# A nanobody against galactose-6-phosphate isomerase subunit LacB

The starting design was a 122-residue nanobody set against a helical face of the bacterial galactose-6-phosphate isomerase subunit LacB. Structures and binding effects alike were computed rather than measured.

Target sequence: MKIALGCDHIVTDIKDKLKEKLTKDGHQVIDVGTYDFVRTHYPIFGQNAAELVVNKKADIAVIICGTGVGISNSAQKVKGARVALVRDLTQARFARKQYDANIIAFGGKITGLGIIEEAIDIFIRTKFRGDRKVVEYLDSIVKEYKEVSFAKELKDWDEGKYHD

Starting nanobody: QVQLQESGGGLVQAGGSLRLSCAKSGRGYTLITMGWFRQAPGKEREFVAAIRLASGDTNYADSVKGRFTILRDKGMNTAYLQMNSLEPEDTAVYYCAATVSPGMAEEDFLFWGQGTQVTVSS

Folding the sequences together gives this model.
């Protein structure tokens, strides 16, 4: 399976461990960053992971930030993304089973790595059994979003403007 | 959806200079790495140069080090290739490429331009 993998700078170590695990499990990982602990703008990585999924360059995405809230919200803005921010195995299962989520998100400061790994396995293995009409309706609400450039935000972060 | 448009190719005498440009159009993605590859007639496509758009970190093929410079414009998702001291062996179709990862191997690039011809005459 092709899996897009994205994170912010807070949890890069967790992302790297997940990359190793998913690769050992025989998946093709498309690692969209970030790649170090230098402060960065998490919507970039959420957006790029989601774009890979909705354009069928990846089958699913796994995205992580400190709490999961920011990266999941930004990925959800991409038309066709069905993002589930989960904390446990029940949410991981229902995300796939009920809503056919194509992106699973975690807070690396919230959920331990063992649960994250098992939740990803459940998310991958669980078959959709919900109402397809509900999923199609939800997909139809989101319109195309205007392309944005994060160049200014990247520059501002490199220069420390978000930190006094 | 993403399209890359090259410009700036043409005919130049040996020792001369050209600047290639490549701009992203189309919706979606924030590009992380852009690069240039080239293909001479009868040869395989080869790496020329690449740049990480955020950091400005670069990598060059040995054959072009010191003569070619890759540059970027963060705000426009645009890369440039300044080619100085051109020689006939630099004659090729030059392709812009881009991706959403920091990888710079040919297989890491997801988006490719149509190519622009550079011809260096003696």
């Amino acid at each position: 399976m092709k899996i897009a993998l994205g994170c912010d700078h807070i949890v890069t170590d967790i992302k790297d461990k997940l990359k190793e695990k998913l690769t050992k499990d025989g998946h093709q990982v498309i690692d969209v960053g970030t790649y170090d602990f230098v402060r960065t703008h998490y919507p970039i990585f959420g957006q790029n992971a989601a774009e890979l999924v909705v354009n069928k360059k990846a089958d699913i995405a796994v995205i992580i930030c400190g709490t999961g809230v920011g990266i999941s919200n930004s990925a959800q803005k991409v038309k066709g993304a069905r993002v589930a921010l989960v904390r446990d195995l029940t949410q991981a299962r229902f995300a796939r089973k009920q809503y056919d989520a194509n992106i699973i998100a975690f807070g690396g400061k919230i959920t331990g790595l063992g649960i994250i790994e098992e939740a990803i396995d459940i998310f991958i293995r669980t078959k959709f059994r919900g109402d397809r009409k509900v999923v199609e309706y939800l997909d139809s609400i989101v319109k195309e979003y205007k392309e944005v450039s994060f160049a200014k935000e990247l520059k501002d972060w490199d220069e420390g403007k978000y930190h006094d | 959806q993403v399209q890359l448009q090259e410009s700036g190719g043409g005919l130049v005498q040996a020792g001369g200079s050209l600047r290639l440009s490549c701009a992203k159009s189309g919706r979606g993605y924030t590009l992380i790495t852009m690069g240039w590859f080239r293909q001479a007639p009868g040869k395989e496509r080869e790496f020329v140069a690449a740049i990480r758009l955020a950091s400005g970190d670069t990598n060059y093929a040995d054959s072009v080090k010191g003569r070619f410079t890759i540059l970027r414009d963060k705000g426009m998702n645009t890369a440039y290739l300044q080619m100085n001291s051109l020689e006939p062996e630099d004659t090729a179709v030059y392709y812009c490429a881009a991706t959403v990862s920091p990888g710079m191997a040919e297989e890491d690039f997801l988006f490719w331009g149509q190519g622009t011809q550079v011809t260096v005459s003696s």

Numbering runs sequentially along each chain, without an antibody scheme. In CDR1, Tyr29 lay against the target's Glu51 and Leu52, hydrogen-bonding to Asn55 and the Glu51 backbone. Thr30 met the target's Ile44, Asn48 and Phe150. From CDR3, Val100 rested on the target's Asn48 and Leu52, Pro102 on Tyr35, and Phe111 on Lys57. The binder's Lys24 and Arg27 formed salt bridges with Glu147 and Glu144, respectively.

Each mutant was made from, and compared with, the best design so far, called the reference.

## The three loops and the helical face

With I32Y in CDR1, the binder was predicted to hold the target more loosely. Ile32 had only grazed the target's Ile44 and Asn48, and the mutant could not be placed with confidence. There may have been too little room for an aromatic ring.

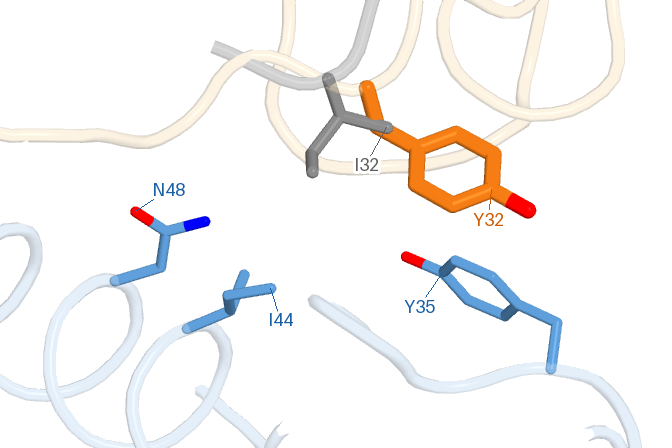
I32Y near the target's Tyr35, Ile44 and Asn48, with the old side chain gray, the new one orange and target residues blue. Each close-up shows one of several predicted models, with close polar atoms joined by dashes; the text counts only contacts that most of the models share.

Against the reference, V100T in CDR3 was predicted to make a far poorer binder. Val100 had nestled against the target's Asn48 and Leu52, whereas the mutant had no reliable pose. Threonine has nearly the shape of valine, so the likely cost was a hydroxyl replacing a methyl beside the nonpolar Leu52.

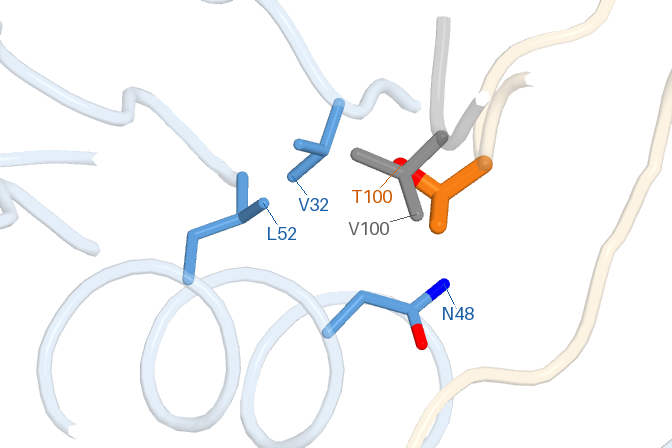
V100T with the target's Val32, Asn48 and Leu52.

The binder bearing A54P in CDR2 was expected to engage the target more tightly, and it became the reference. Ala54 had scarcely reached the target's Leu154 and Asp158, while Pro54 settled against Leu154 and Trp157. In this setting, the ring plausibly supplied nonpolar surface or steadied the loop.

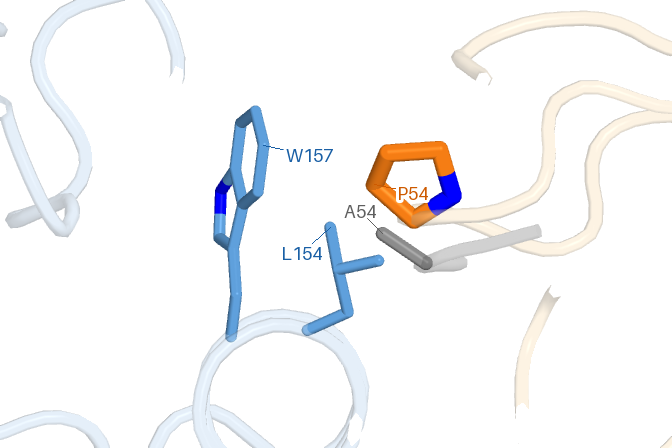
A54P with the target's Leu154 and Trp157.

The T30K mutant showed a large loss of predicted affinity. In CDR1, Thr30 had fitted among the target's Ile44, Phe150 and Leu154, its backbone hydrogen-bonded to Asn48. No dependable pose emerged with lysine, whose long, charged side chain probably suited this compact hydrophobic site poorly.

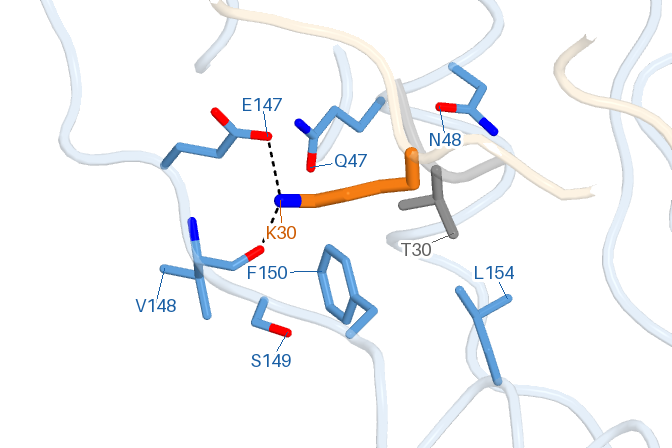
T30K amid the target's Gln47, Asn48, Glu147, Val148, Ser149, Phe150 and Leu154.

Introduced into CDR3, P102N was an improvement for predicted binding and was carried forward. Asn102 kept the contact that proline had made with the target's Tyr35 and added a hydrogen bond to it through the binder's backbone. Replacing proline frees an amide NH and relaxes the chain, either of which might have allowed that bond.

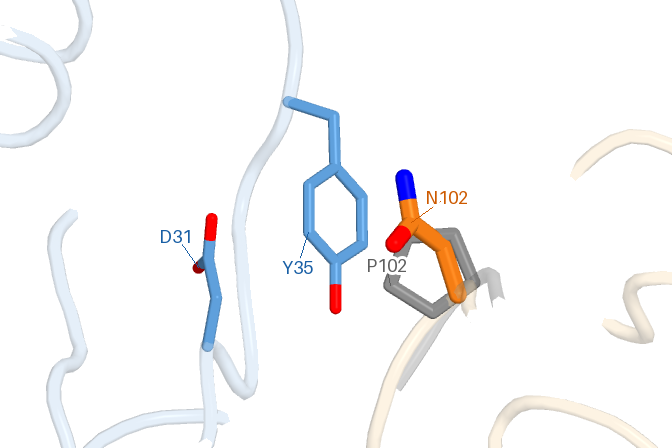
P102N with the target's Asp31 and Tyr35.

## Around the target's Leu52 and Tyr35

Once L110E was made in CDR3, the computed binding was much weaker. Leu110 had only brushed the target's Leu52 and Lys57, and the mutant's placement was uncertain. Such light contacts hardly explained the loss, though a carboxylate near Leu52 or a disturbed loop might have contributed.

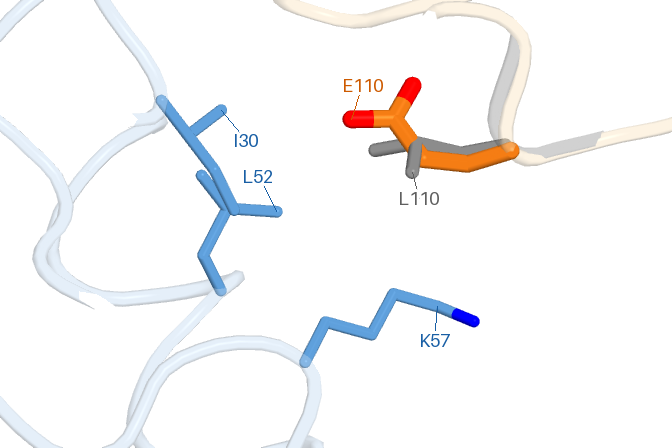
L110E, laid onto the earlier design's pose, with the target's Ile30, Leu52 and Lys57.

Y29F in CDR1 was predicted to leave binding about unchanged, so the reference kept tyrosine. Phe29 lost the hydrogen bonds to the target's Asn55 and Glu51 backbone but lay against Glu51, Leu52 and Asn55. The hydroxyl therefore appeared dispensable.

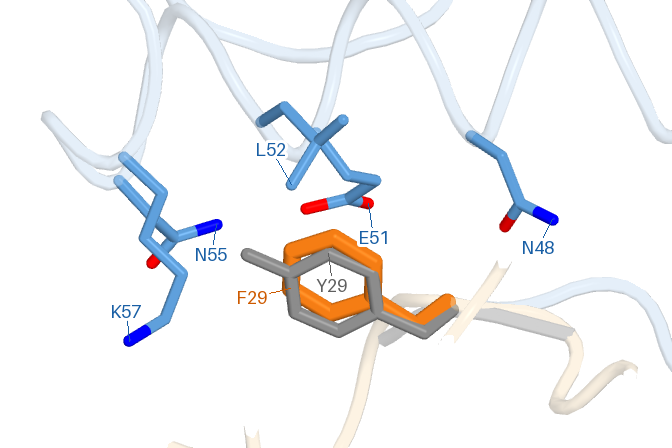
Y29F with the target's Asn48, Glu51, Leu52, Asn55 and Lys57.

The binder bearing Y29L was modelled as engaging the target far less tightly than the reference. Leu29 met the target's Asn48 and Glu51 but gave up tyrosine's hydrogen bonds and its hold on Leu52, and the binder's Thr30 lost contact with Phe150. Since phenylalanine had managed without those bonds, the missing ring was the likelier cause.

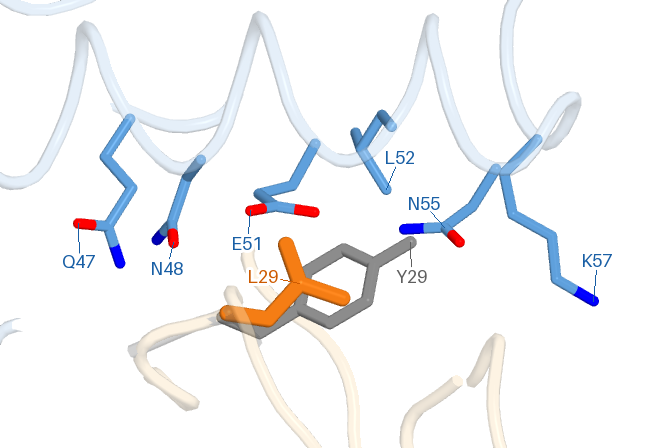
Y29L with the target's Gln47, Asn48, Glu51, Leu52, Asn55 and Lys57.

Relative to the reference, S101P in CDR3 brought a loss of predicted affinity. Ser101 had skimmed the target's Asp31 and Tyr35, and proline did the same while also grazing Ile30. These contacts did not account for the result, which may have reflected a backbone restraint unsuited to the loop.

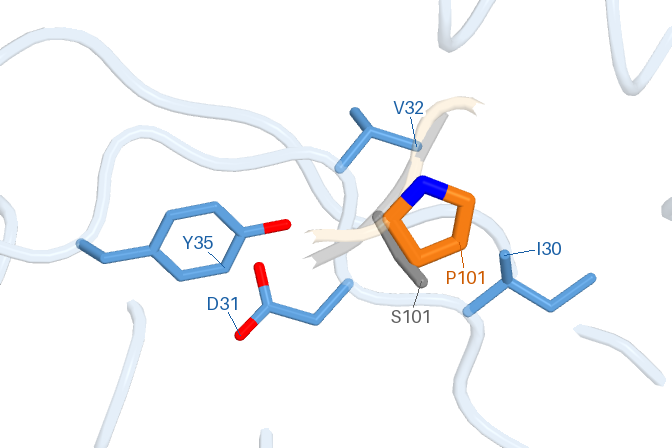
S101P with the target's Ile30, Asp31, Val32 and Tyr35.

Y29T was a major setback for computed binding. Where Tyr29 had spanned the target's Glu51, Leu52 and Asn55, the mutant yielded no trustworthy arrangement. A short, branched side chain presumably could not cover the same stretch of helix.

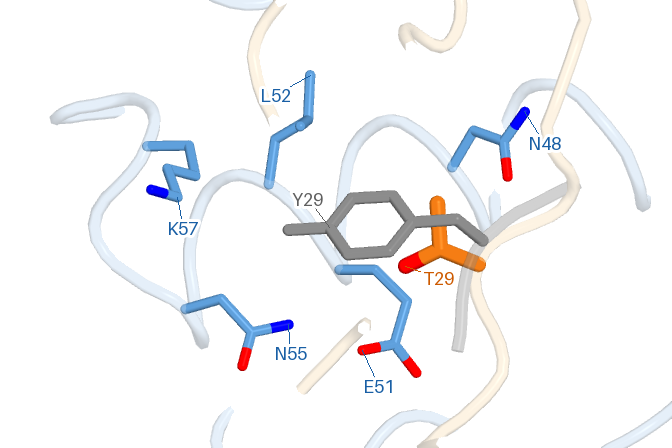
Y29T with the target's Asn48, Glu51, Leu52, Asn55 and Lys57.

## CDR2 and the edge of CDR3

With S55K/G56V in CDR2, the binder was predicted to bind more tightly, and this mutant became the reference. Ser55 and Gly56 had made only glancing contact with the target's Asp158. Both new residues hydrogen-bonded to it through their backbones, with Lys55 also forming a backbone-to-backbone bond. The binder's Leu53 gained contact with Trp157 and Asp158, and its Ile32 with Trp157.

In exchange, the binder's Arg72 lost a salt bridge to Asp158, Thr30 left Phe150, and Pro54 left Leu154. The pattern suggested a reseated loop rather than a new charge pair involving lysine. Because the changes came together, neither could be credited alone.

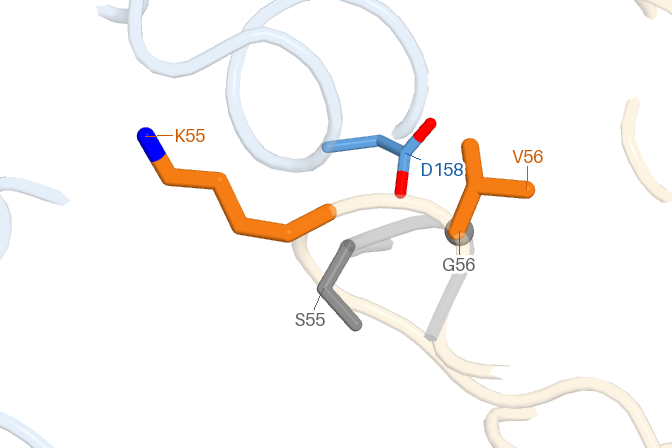
S55K/G56V beside the target's Asp158.

Against the new reference, G103E in CDR3 left predicted binding much the same and was not kept. Gly103 had made no lasting contact, whereas Glu103 formed a salt bridge with the target's Lys19. An exposed ion pair often barely repays the water it displaces, which may have been the case here.

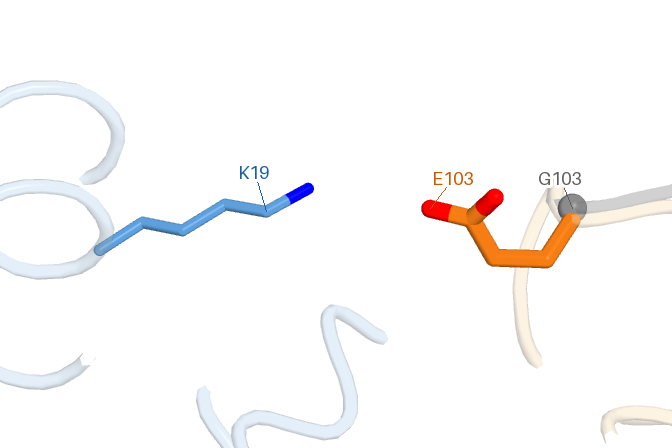
G103E with the target's Lys19.

The binder bearing the reversion P54A was expected to engage the target about as tightly as the reference, which retained proline. Ala54 preserved the contacts with the target's Trp157 and Asp158 and added Leu154. Elsewhere in the binder, Thr30 regained Phe150 and Lys55 reached Trp157, while Arg27, Gly28 and Ile32 lost interactions. Proline's earlier advantage thus seemed to depend on context, perhaps fading once its neighbors had changed.

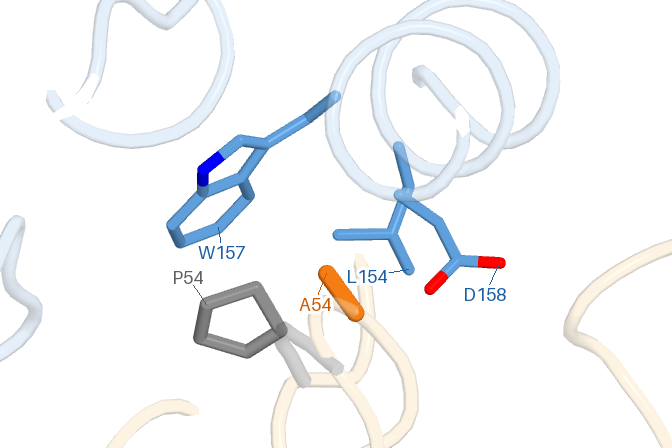
P54A with the target's Leu154, Trp157 and Asp158.

The double reversion P54A/N102P showed lower predicted affinity than the reference. Pro102 still touched the target's Tyr35 but lacked the backbone hydrogen bond of Asn102. Ala54 made its own backbone bond to Tyr35 and traded Asp158 for Leu154. Among other shifts, the binder's Ile32 and Leu53 lost Trp157. As P54A alone had been neutral, the comparison pointed to N102P as the costly change.

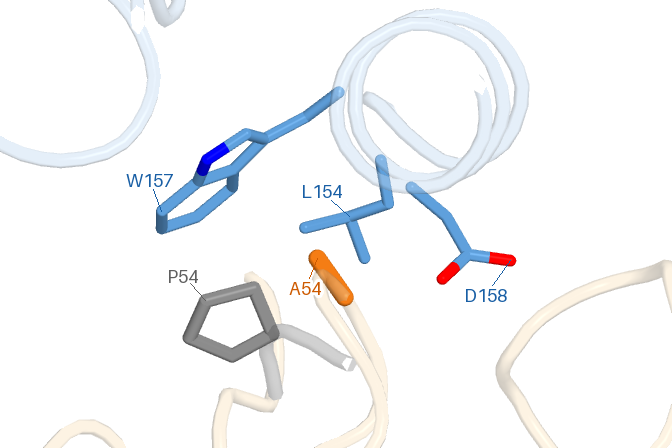
The P54A change of the double mutant, with the target's Leu154, Trp157 and Asp158.

## The target's surface from Glu51 to Lys57

Introduced into CDR1, Y29S was a severe setback for modelled binding. Tyrosine's hydrogen bonds and close fit against the target's Glu51 and Leu52 gave way to faint contacts with Asn48, Glu51 and Glu147. The binder's Val100 picked up Val32, apparently to little benefit. As with threonine, a hydroxyl seemed no substitute for the ring.

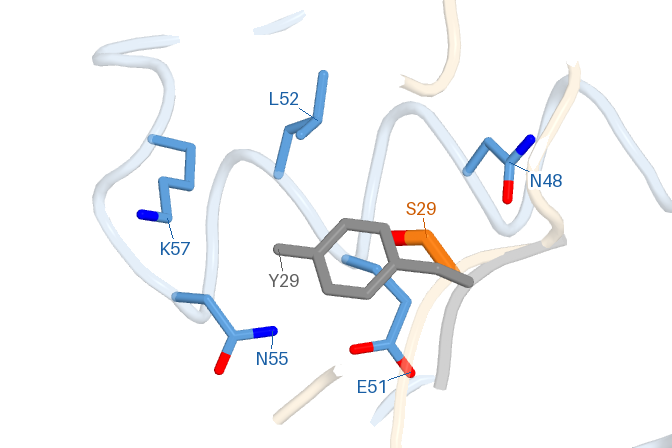
Y29S with the target's Asn48, Glu51, Leu52, Asn55 and Lys57.

With F111Y in CDR3, the binder was predicted to hold the target far more loosely. Both rings rested against the target's Lys57, so the contacts offered no explanation. The added hydroxyl may have been crowded or left without a partner.

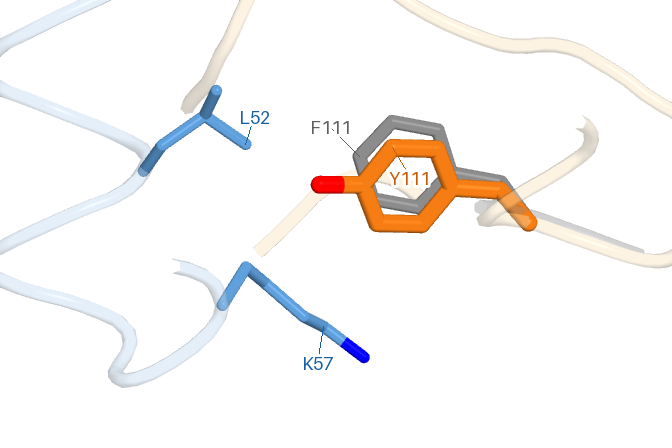
F111Y with the target's Leu52 and Lys57.

## The assembled interface

The best design carried A54P/S55K/G56V/P102N. Its predicted binding was far better than that of the starting nanobody, although the interface was modelled with only moderate confidence.

Final nanobody: QVQLQESGGGLVQAGGSLRLSCAKSGRGYTLITMGWFRQAPGKEREFVAAIRLPKVDTNYADSVKGRFTILRDKGMNTAYLQMNSLEPEDTAVYYCAATVSNGMAEEDFLFWGQGTQVTVSS

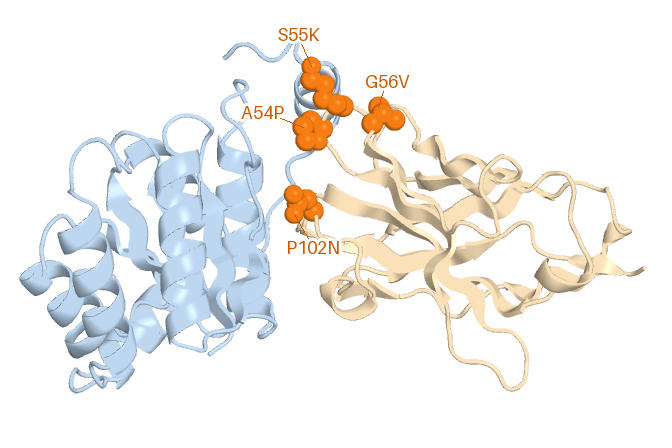
The final complex, with the target pale blue, the binder pale orange and side chains that differ from the start as orange spheres.

## What the target wants from a binder

The predictions favored an aromatic ring at binder position 29, over the target's Glu51 and Leu52. Tyrosine and phenylalanine both served, while leucine, threonine and serine did not. They also favored compact Thr30 beside the target's Ile44 and Leu154, nonpolar Val100 against Leu52, and Phe111 against Lys57.

The predicted gains came from CDR2 and CDR3. The binder's Lys55 and Val56, taken together, offered backbone hydrogen bonds to the target's Asp158, with either proline or alanine at position 54 against Trp157. Binder position 102 did better with asparagine than proline, probably through its backbone bond to the target's Tyr35.

The changes to avoid, by these calculations, were added charge at binder positions 30 and 110, an added hydroxyl at 100 or 111, tyrosine at 32 and proline at 101. A peripheral salt bridge from position 103 brought no evident gain, and several lightly touching residues still proved sensitive to replacement.